# A helical minibinder against a grass heat shock factor binding protein

Target, heat shock factor binding protein from Poaceae: MDSEPSSQNPTDMTAFVQNLLGQMQTRFESMSQNIVSKIDEMGTKIDELEQSINDLKAEMGTEMPTKKPEEAKPADSA

Starting design, a 77-residue minibinder: SEIEELKRAINREIGALRRAKRKYIREVSELGERVEASGSPKAARYMRKLNRELKENVKTADEIVQGLYDLLDDLNQ

The two are predicted to dock like this:
Amino acid sequence: MDSEPSSQNPTDMTAFVQNLLGQMQTRFESMSQNIVSKIDEMGTKIDELEQSINDLKAEMGTEMPTKKPEEAKPADSA
Amino acid sequence: SEIEELKRAINREIGALRRAKRKYIREVSELGERVEASGSPKAARYMRKLNRELKENVKTADEIVQGLYDLLDDLNQ
Repeated sequence: MDSEPSSQNPTDMTAFVQNLLGQMQTRFESMSQNIVSKIDEMGTKIDELEQSINDLKAEMGTEMPTKKPEEAKPADSA
Repeated sequence: SEIEELKRAINREIGALRRAKRKYIREVSELGERVEASGSPKAARYMRKLNRELKENVKTADEIVQGLYDLLDDLNQ
């Protein structure tokens, strides 16, 4: 973001750039903190998702009689 | 530089998030096929909830990825 120094003398330009960098730093930190917070929330939601995946796998393992036996179409394999 | 190291770290996180997203989409898709083949109405109800949870996670992951790209754009200015 070093697009436009607009100072009348070198000291003013240095202060302008320093203030701009400080504002950009604050914005970057805010965006980063917001993203980190969302990542933490997602971590909790991922744990719940994995638990739901494992629960379904377990239910299917105990509820999986061979309804569709080997040869799902034995008469129709013709 | 420290900025280039930060850019590389951000790109790594984007890649890790996309890989994790793809893994869950694949696992849930495989479960969906098994649930459909089972013909179980109970499993189908669980599957519908699971798809909703996946959709929410994918949306959040996509928002995080977009935020990370916005940070990269700020660093590239």

The site was a long helical stretch of the target, from M24 to E63. A hydrophobic stripe ran along it through F28, M31, I35, I39, M42, I46, L49, I53 and L56, bordered by charged residues such as R27, K38, K45, D55 and E59. The binder laid two helices along this stripe.

All structures and outcomes here were computed, by predicting each complex and scoring its interface, and none was measured. Each mutant was compared with the parent, meaning the best design up to that point.

## The hydrophobic stripe and the binder's C-terminus

L31F enlarged a leucine in binder helix 1 that rested against target I53, L56 and K57. The mutant scored below the parent and was dropped. It could not be placed on the target with confidence, so its contacts were unknown. A rigid aromatic ring may have fitted poorly in the space that leucine filled.

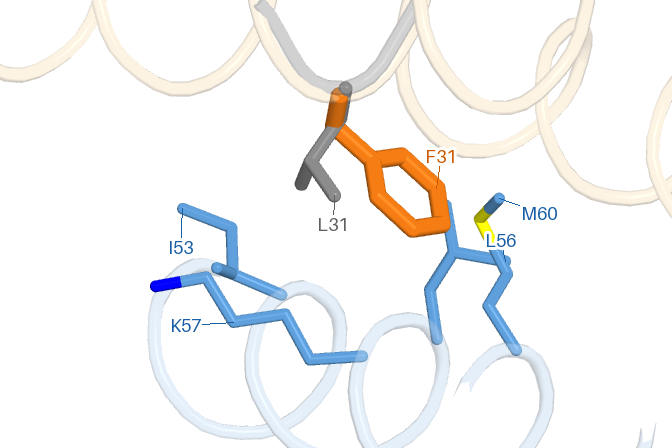
L31F overlaid on the parent's pose near target I53, L56, K57 and M60, with the old side chain in gray, the new one in orange and target residues in blue. These views use one predicted model apiece and draw its polar contacts as dashes; the discussion ignores those that don't recur across predictions.

Q77M changed the binder's last residue, which lay beyond helix 2 and had no consistent contact with the target. The mutation was predicted to be neutral, and Q77 stayed. Methionine found no lasting partner either, so the added hydrophobic surface probably went unused.

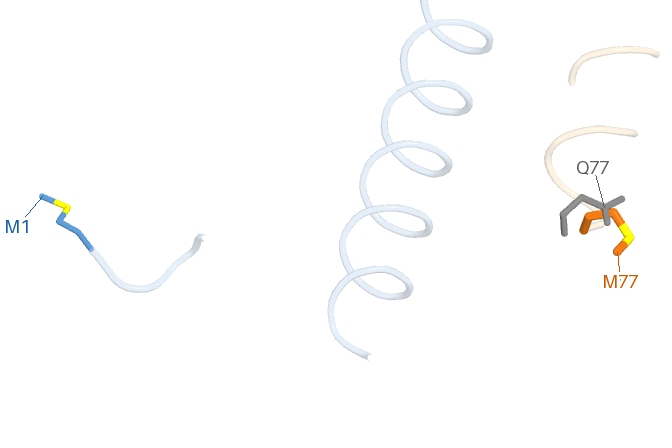
Q77M, shown with target M1.

In binder helix 2, I64N replaced an isoleucine nestled among target K38, I39 and M42. This change was predicted to be deleterious and was not kept. No reliable binding arrangement emerged. Asparagine would plausibly cover the stripe less well, and its amide is costly to bury without hydrogen-bond partners.

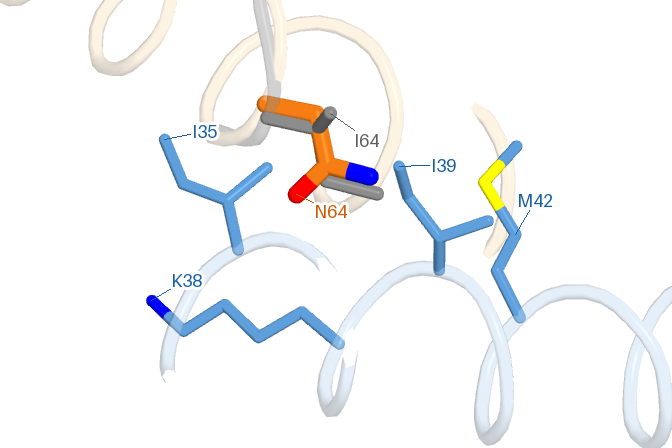
I64N overlaid on the parent's pose, with target I35, K38, I39 and M42.

L31E put an acid in place of the binder leucine that touched target I53, L56 and K57. It scored below the parent, which again stayed unchanged, and the modelled complex was too uncertain to read. Glutamate could in principle pair with target K57, but the loss of nonpolar packing probably mattered more. Together with L31F, this suggested a position sensitive to both shape and polarity.

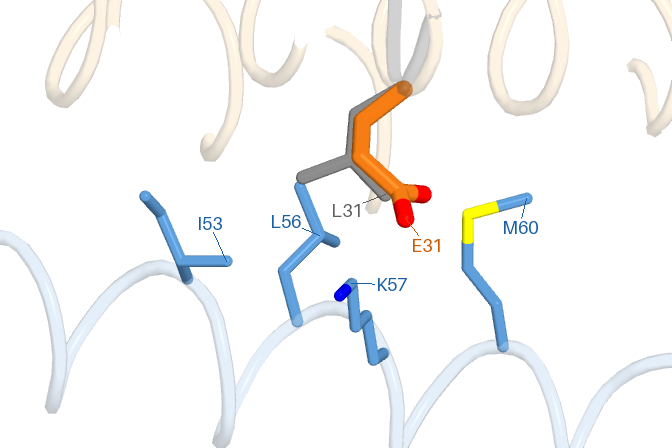
L31E overlaid on the parent's pose, with target I53, L56, K57 and M60.

## Along binder helix 2

Y46F and D74P were made together. Binder Y46 lay against target L56 and E59, while D74, at the other end of the helix, only grazed target R27 and M31. The pair was predicted to be deleterious and was discarded. The prediction gave no dependable placement. Proline lacks the backbone NH that a helix needs, making it a natural suspect, but its effect could not be separated from the loss of the tyrosine hydroxyl.

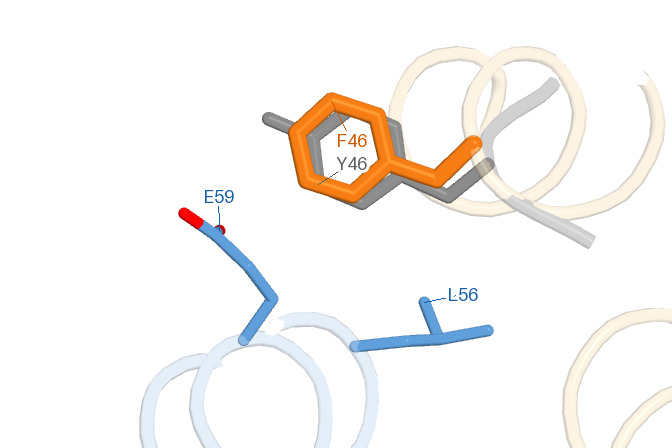
Y46F, shown with target L56 and E59.

I64E introduced a charge where the binder's isoleucine met target K38, I39 and M42. The mutant scored below the parent, so I64 remained. Its position on the target was unresolved. As with asparagine, a polar group seemed a poor substitute beside target I39 and M42, even with a lysine nearby.

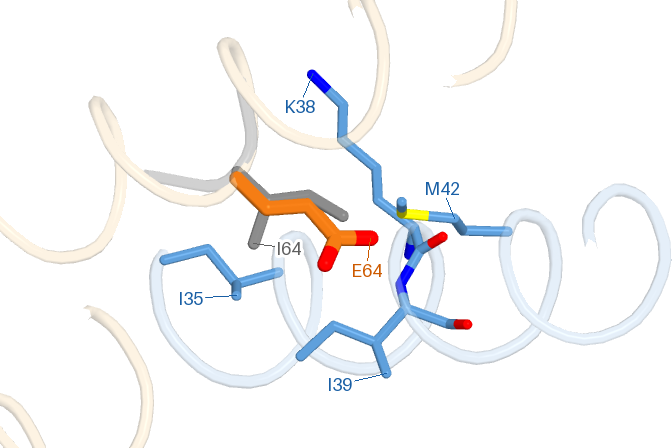
I64E overlaid on the parent's pose, with target I35, K38, I39 and M42.

The next mutant combined A61E and L71H. Binder A61 touched target M42, and L71 sat against target F28, M31 and I35. The combination scored below the parent and was set aside, with no trustworthy model of its contacts. Both mutations brought polar groups to the hydrophobic stripe, and either could have been responsible.

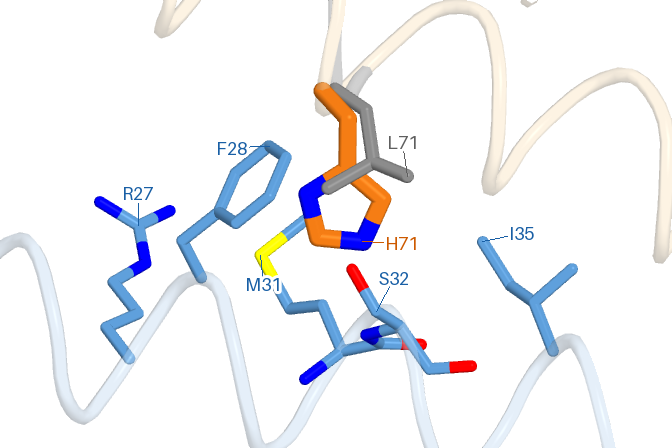
L71H overlaid on the parent's pose, with target R27, F28, M31, S32 and I35.

Y46K exchanged the binder tyrosine lying on target L56 and E59 for lysine. The mutant scored above the parent and took its place. K46 formed a salt bridge with target E59, and the neighboring binder M47 gained a contact with target L56. A positive charge likely suited this acidic edge of the site, while methionine kept the target's leucine covered.

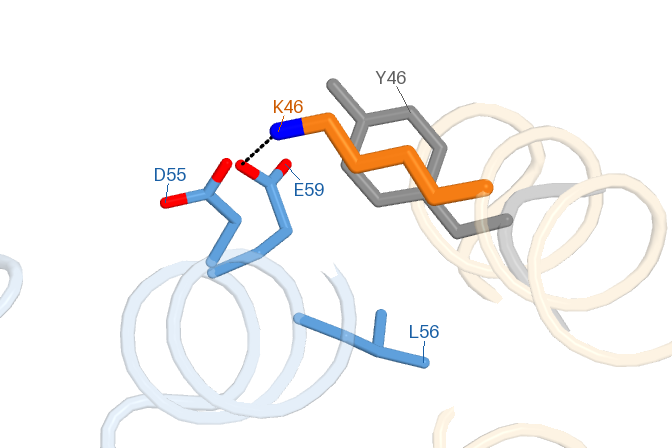
Y46K, shown with target D55, L56 and E59.

K46E and L50N altered both that lysine, paired with target E59, and a binder leucine that contacted target L49, S52 and I53. The result scored far below the parent, and neither mutation was kept. No bound arrangement could be assigned with confidence. Repulsion from target D55 and E59 and lost packing on the stripe were both plausible causes, though their shares were unknown.

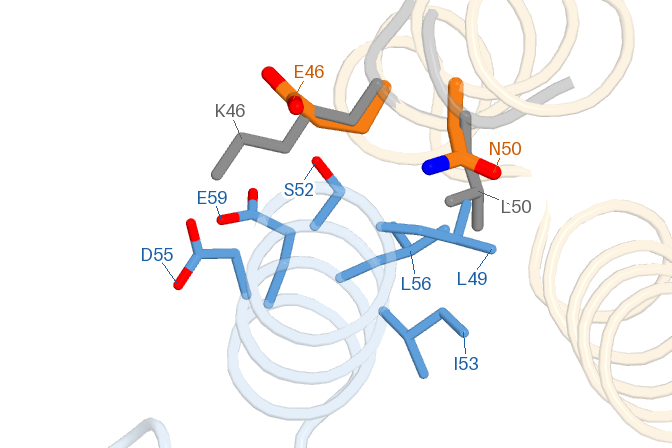
K46E and L50N overlaid on the parent's pose, with target L49, S52, I53, D55, L56 and E59.

D74F replaced a binder aspartate that, in the current parent, formed a salt bridge with target R27. It was predicted to be beneficial and was carried forward alongside K46. The phenylalanine lay against target M24, R27, F28 and M31. Covering this largely nonpolar end of the site was apparently worth more than the ion pair it displaced.

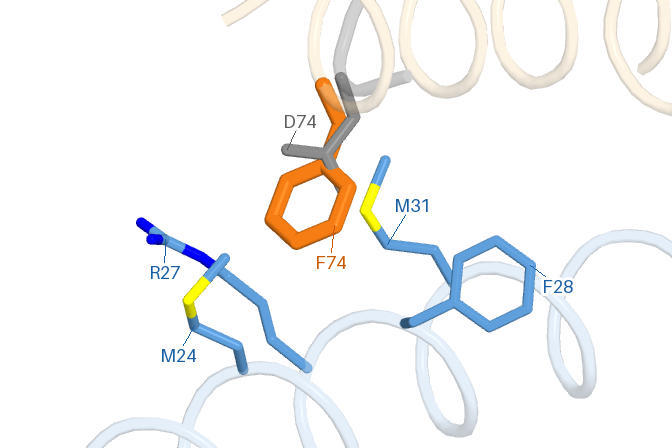
D74F, shown with target M24, R27, F28 and M31.

E53Q and N57V came together in the middle of the helix. Binder E53 hydrogen-bonded to target S52, and N57 leaned on target K45 and hydrogen-bonded to its backbone. Scoring above the parent, this mutant became the new parent.

Q53 kept the bond to target S52, while V57 contacted target K45, I46 and L49. Binder T60 gained a hydrogen bond to target K45, and binder L31 regained its contact with target I53. Valine's reach onto the stripe offered a likely explanation, but neither mutation was tested alone.

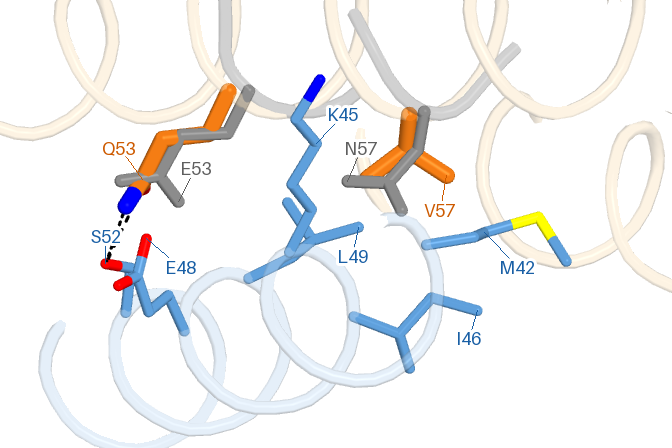
E53Q and N57V, shown with target M42, K45, I46, E48, L49 and S52.

## The patch around target I35 and the charged rim

L71W placed a much larger side chain where the binder's leucine met target F28, M31 and I35. The mutation was predicted to be deleterious, and leucine was retained. Tryptophan touched the same residues, so the contacts alone did not explain the result. Its bulk may have fitted less comfortably.

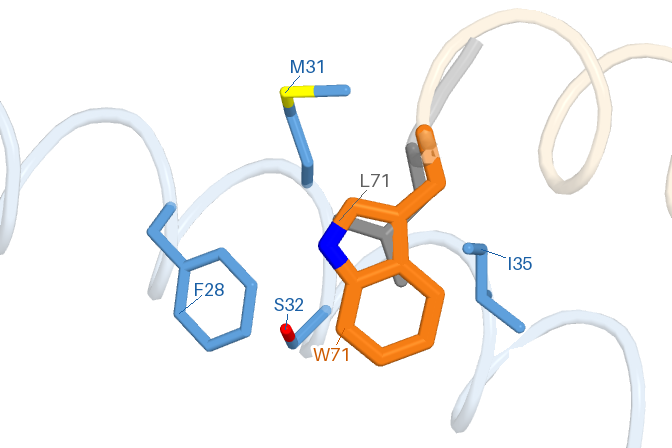
L71W, shown with target F28, M31, S32 and I35.

K42H and L68M changed a binder lysine resting on target E59 and a binder leucine resting on target I35. The mutant scored about level with the parent and was not adopted. H42 stayed against target E59 and added a hydrogen bond to it, and M68 still touched target I35. Elsewhere, binder K46 lost a salt bridge that it made with target D55 in the parent, and binder L54 lost contact with target L49. The gains and losses may have cancelled.

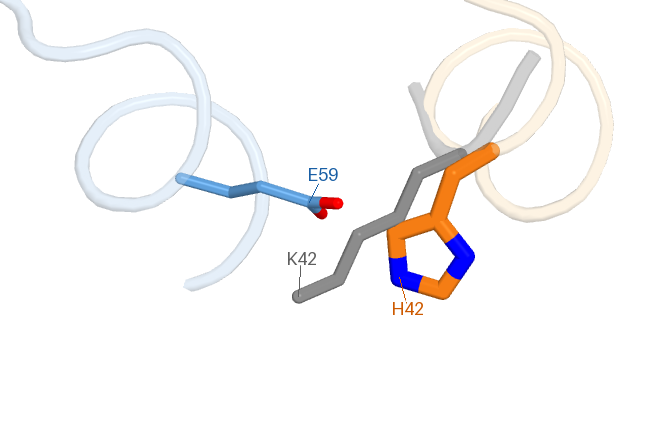
K42H beside target E59, with the parent overlaid on the mutant's pose.

L68F put a ring in place of the same binder leucine beside target I35. The predicted effect was neutral, leaving the parent unchanged. Like leucine and methionine, phenylalanine reached only I35, which suggested that the position tolerated several hydrophobic shapes without rewarding extra size.

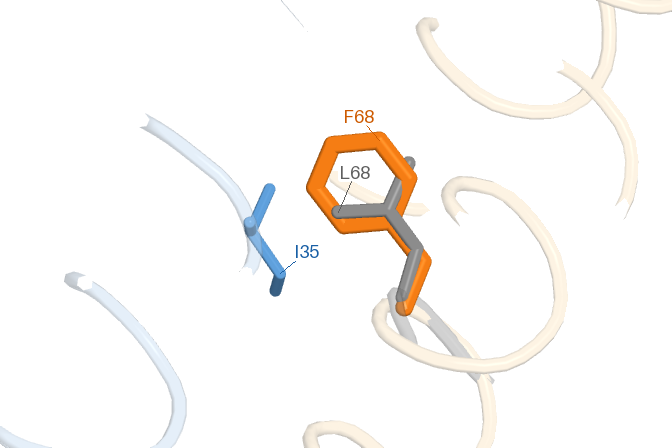
L68F, shown with target I35.

K42Y was paired with L71R, changing the binder lysine next to target E59 and the binder leucine on target F28, M31 and I35. This pair was predicted to be strongly deleterious and was dropped. Y42 lay against target E59 and hydrogen-bonded to it. R71 still touched target F28 and M31 and bonded to S32, but no longer contacted I35.

Binder K46 gained contact with target L56 and lost its salt bridge to D55, while binder V35 lost its contact with L56. A charge in the hydrophobic patch around position 71 was a plausible cause of the drop, although K42Y could not be ruled out.

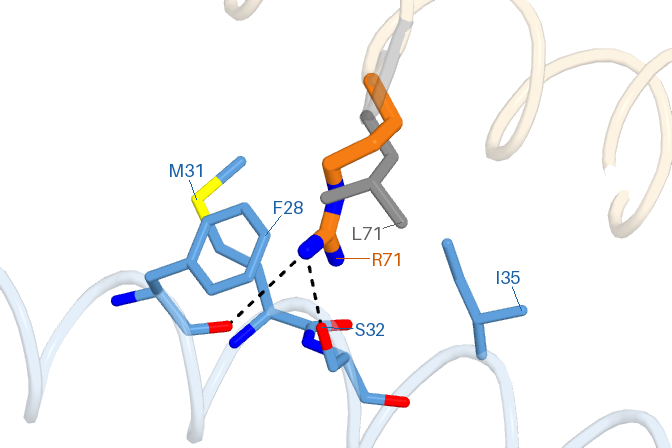
L71R, shown with target F28, M31, S32 and I35.

In binder helix 1, E27Q removed the charge from a glutamate that touched target I53 and formed a salt bridge with target K57. It scored about the same as the parent, so E27 stayed. Glutamine only brushed those residues, while binder K46 picked up a contact with target L56. The salt bridge may have contributed little, or the new contact may have offset its loss.

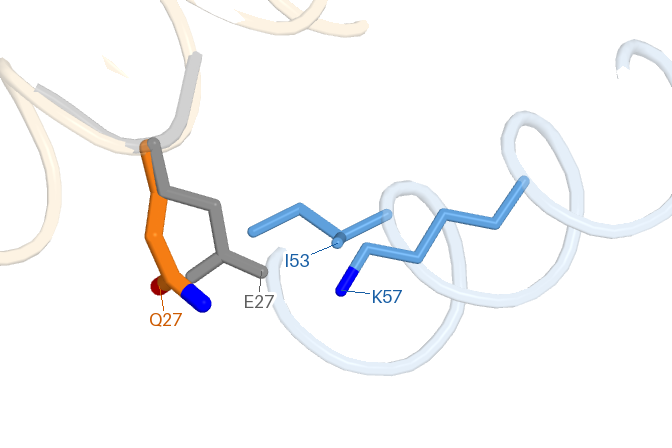
E27Q, shown with target I53 and K57.

## The whole interface

The best design carried Y46K, E53Q, N57V and D74F. It scored far above the starting design, and its interface was predicted with confidence.

Final sequence: SEIEELKRAINREIGALRRAKRKYIREVSELGERVEASGSPKAARKMRKLNRQLKEVVKTADEIVQGLYDLLDFLNQ

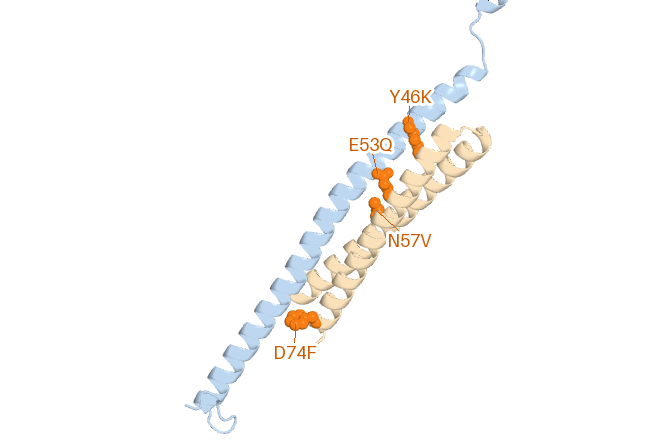
The final complex, with the target in pale blue, the binder in pale orange and the side chains that differ from the start as orange spheres.

The predictions favored a binder that covered the target's hydrophobic stripe from end to end. Binder L6, L68, L71, F74 and L75 covered target M24 to I35, with an aromatic ring preferred over aspartate at 74. In the middle, binder L17, V57, T60 and I64 met target K38 to L49. Binder Y24, V28, L31, V35, M47, L50 and L54 continued the packing as far as target L56 and K57. Aliphatic side chains did best among those tried at binder positions 31, 64 and 71, whereas position 68 appeared to accept leucine, methionine or phenylalanine.

Along the rim, the predictions favored complementary polar groups, most clearly lysine at binder position 46 facing target D55 and E59. Glutamine at 53, bonded to target S52, was favored in combination with valine at 57. Mutations at binder positions 27 and 77 made little predicted difference.

The predictions argued against polar or charged residues on the stripe, particularly at binder positions 31 and 64, and against large rings at 31 and 71. On the weaker evidence of paired mutations, they also discouraged an acid at 46 or 61, asparagine at 50, histidine or arginine at 71, and proline at 74.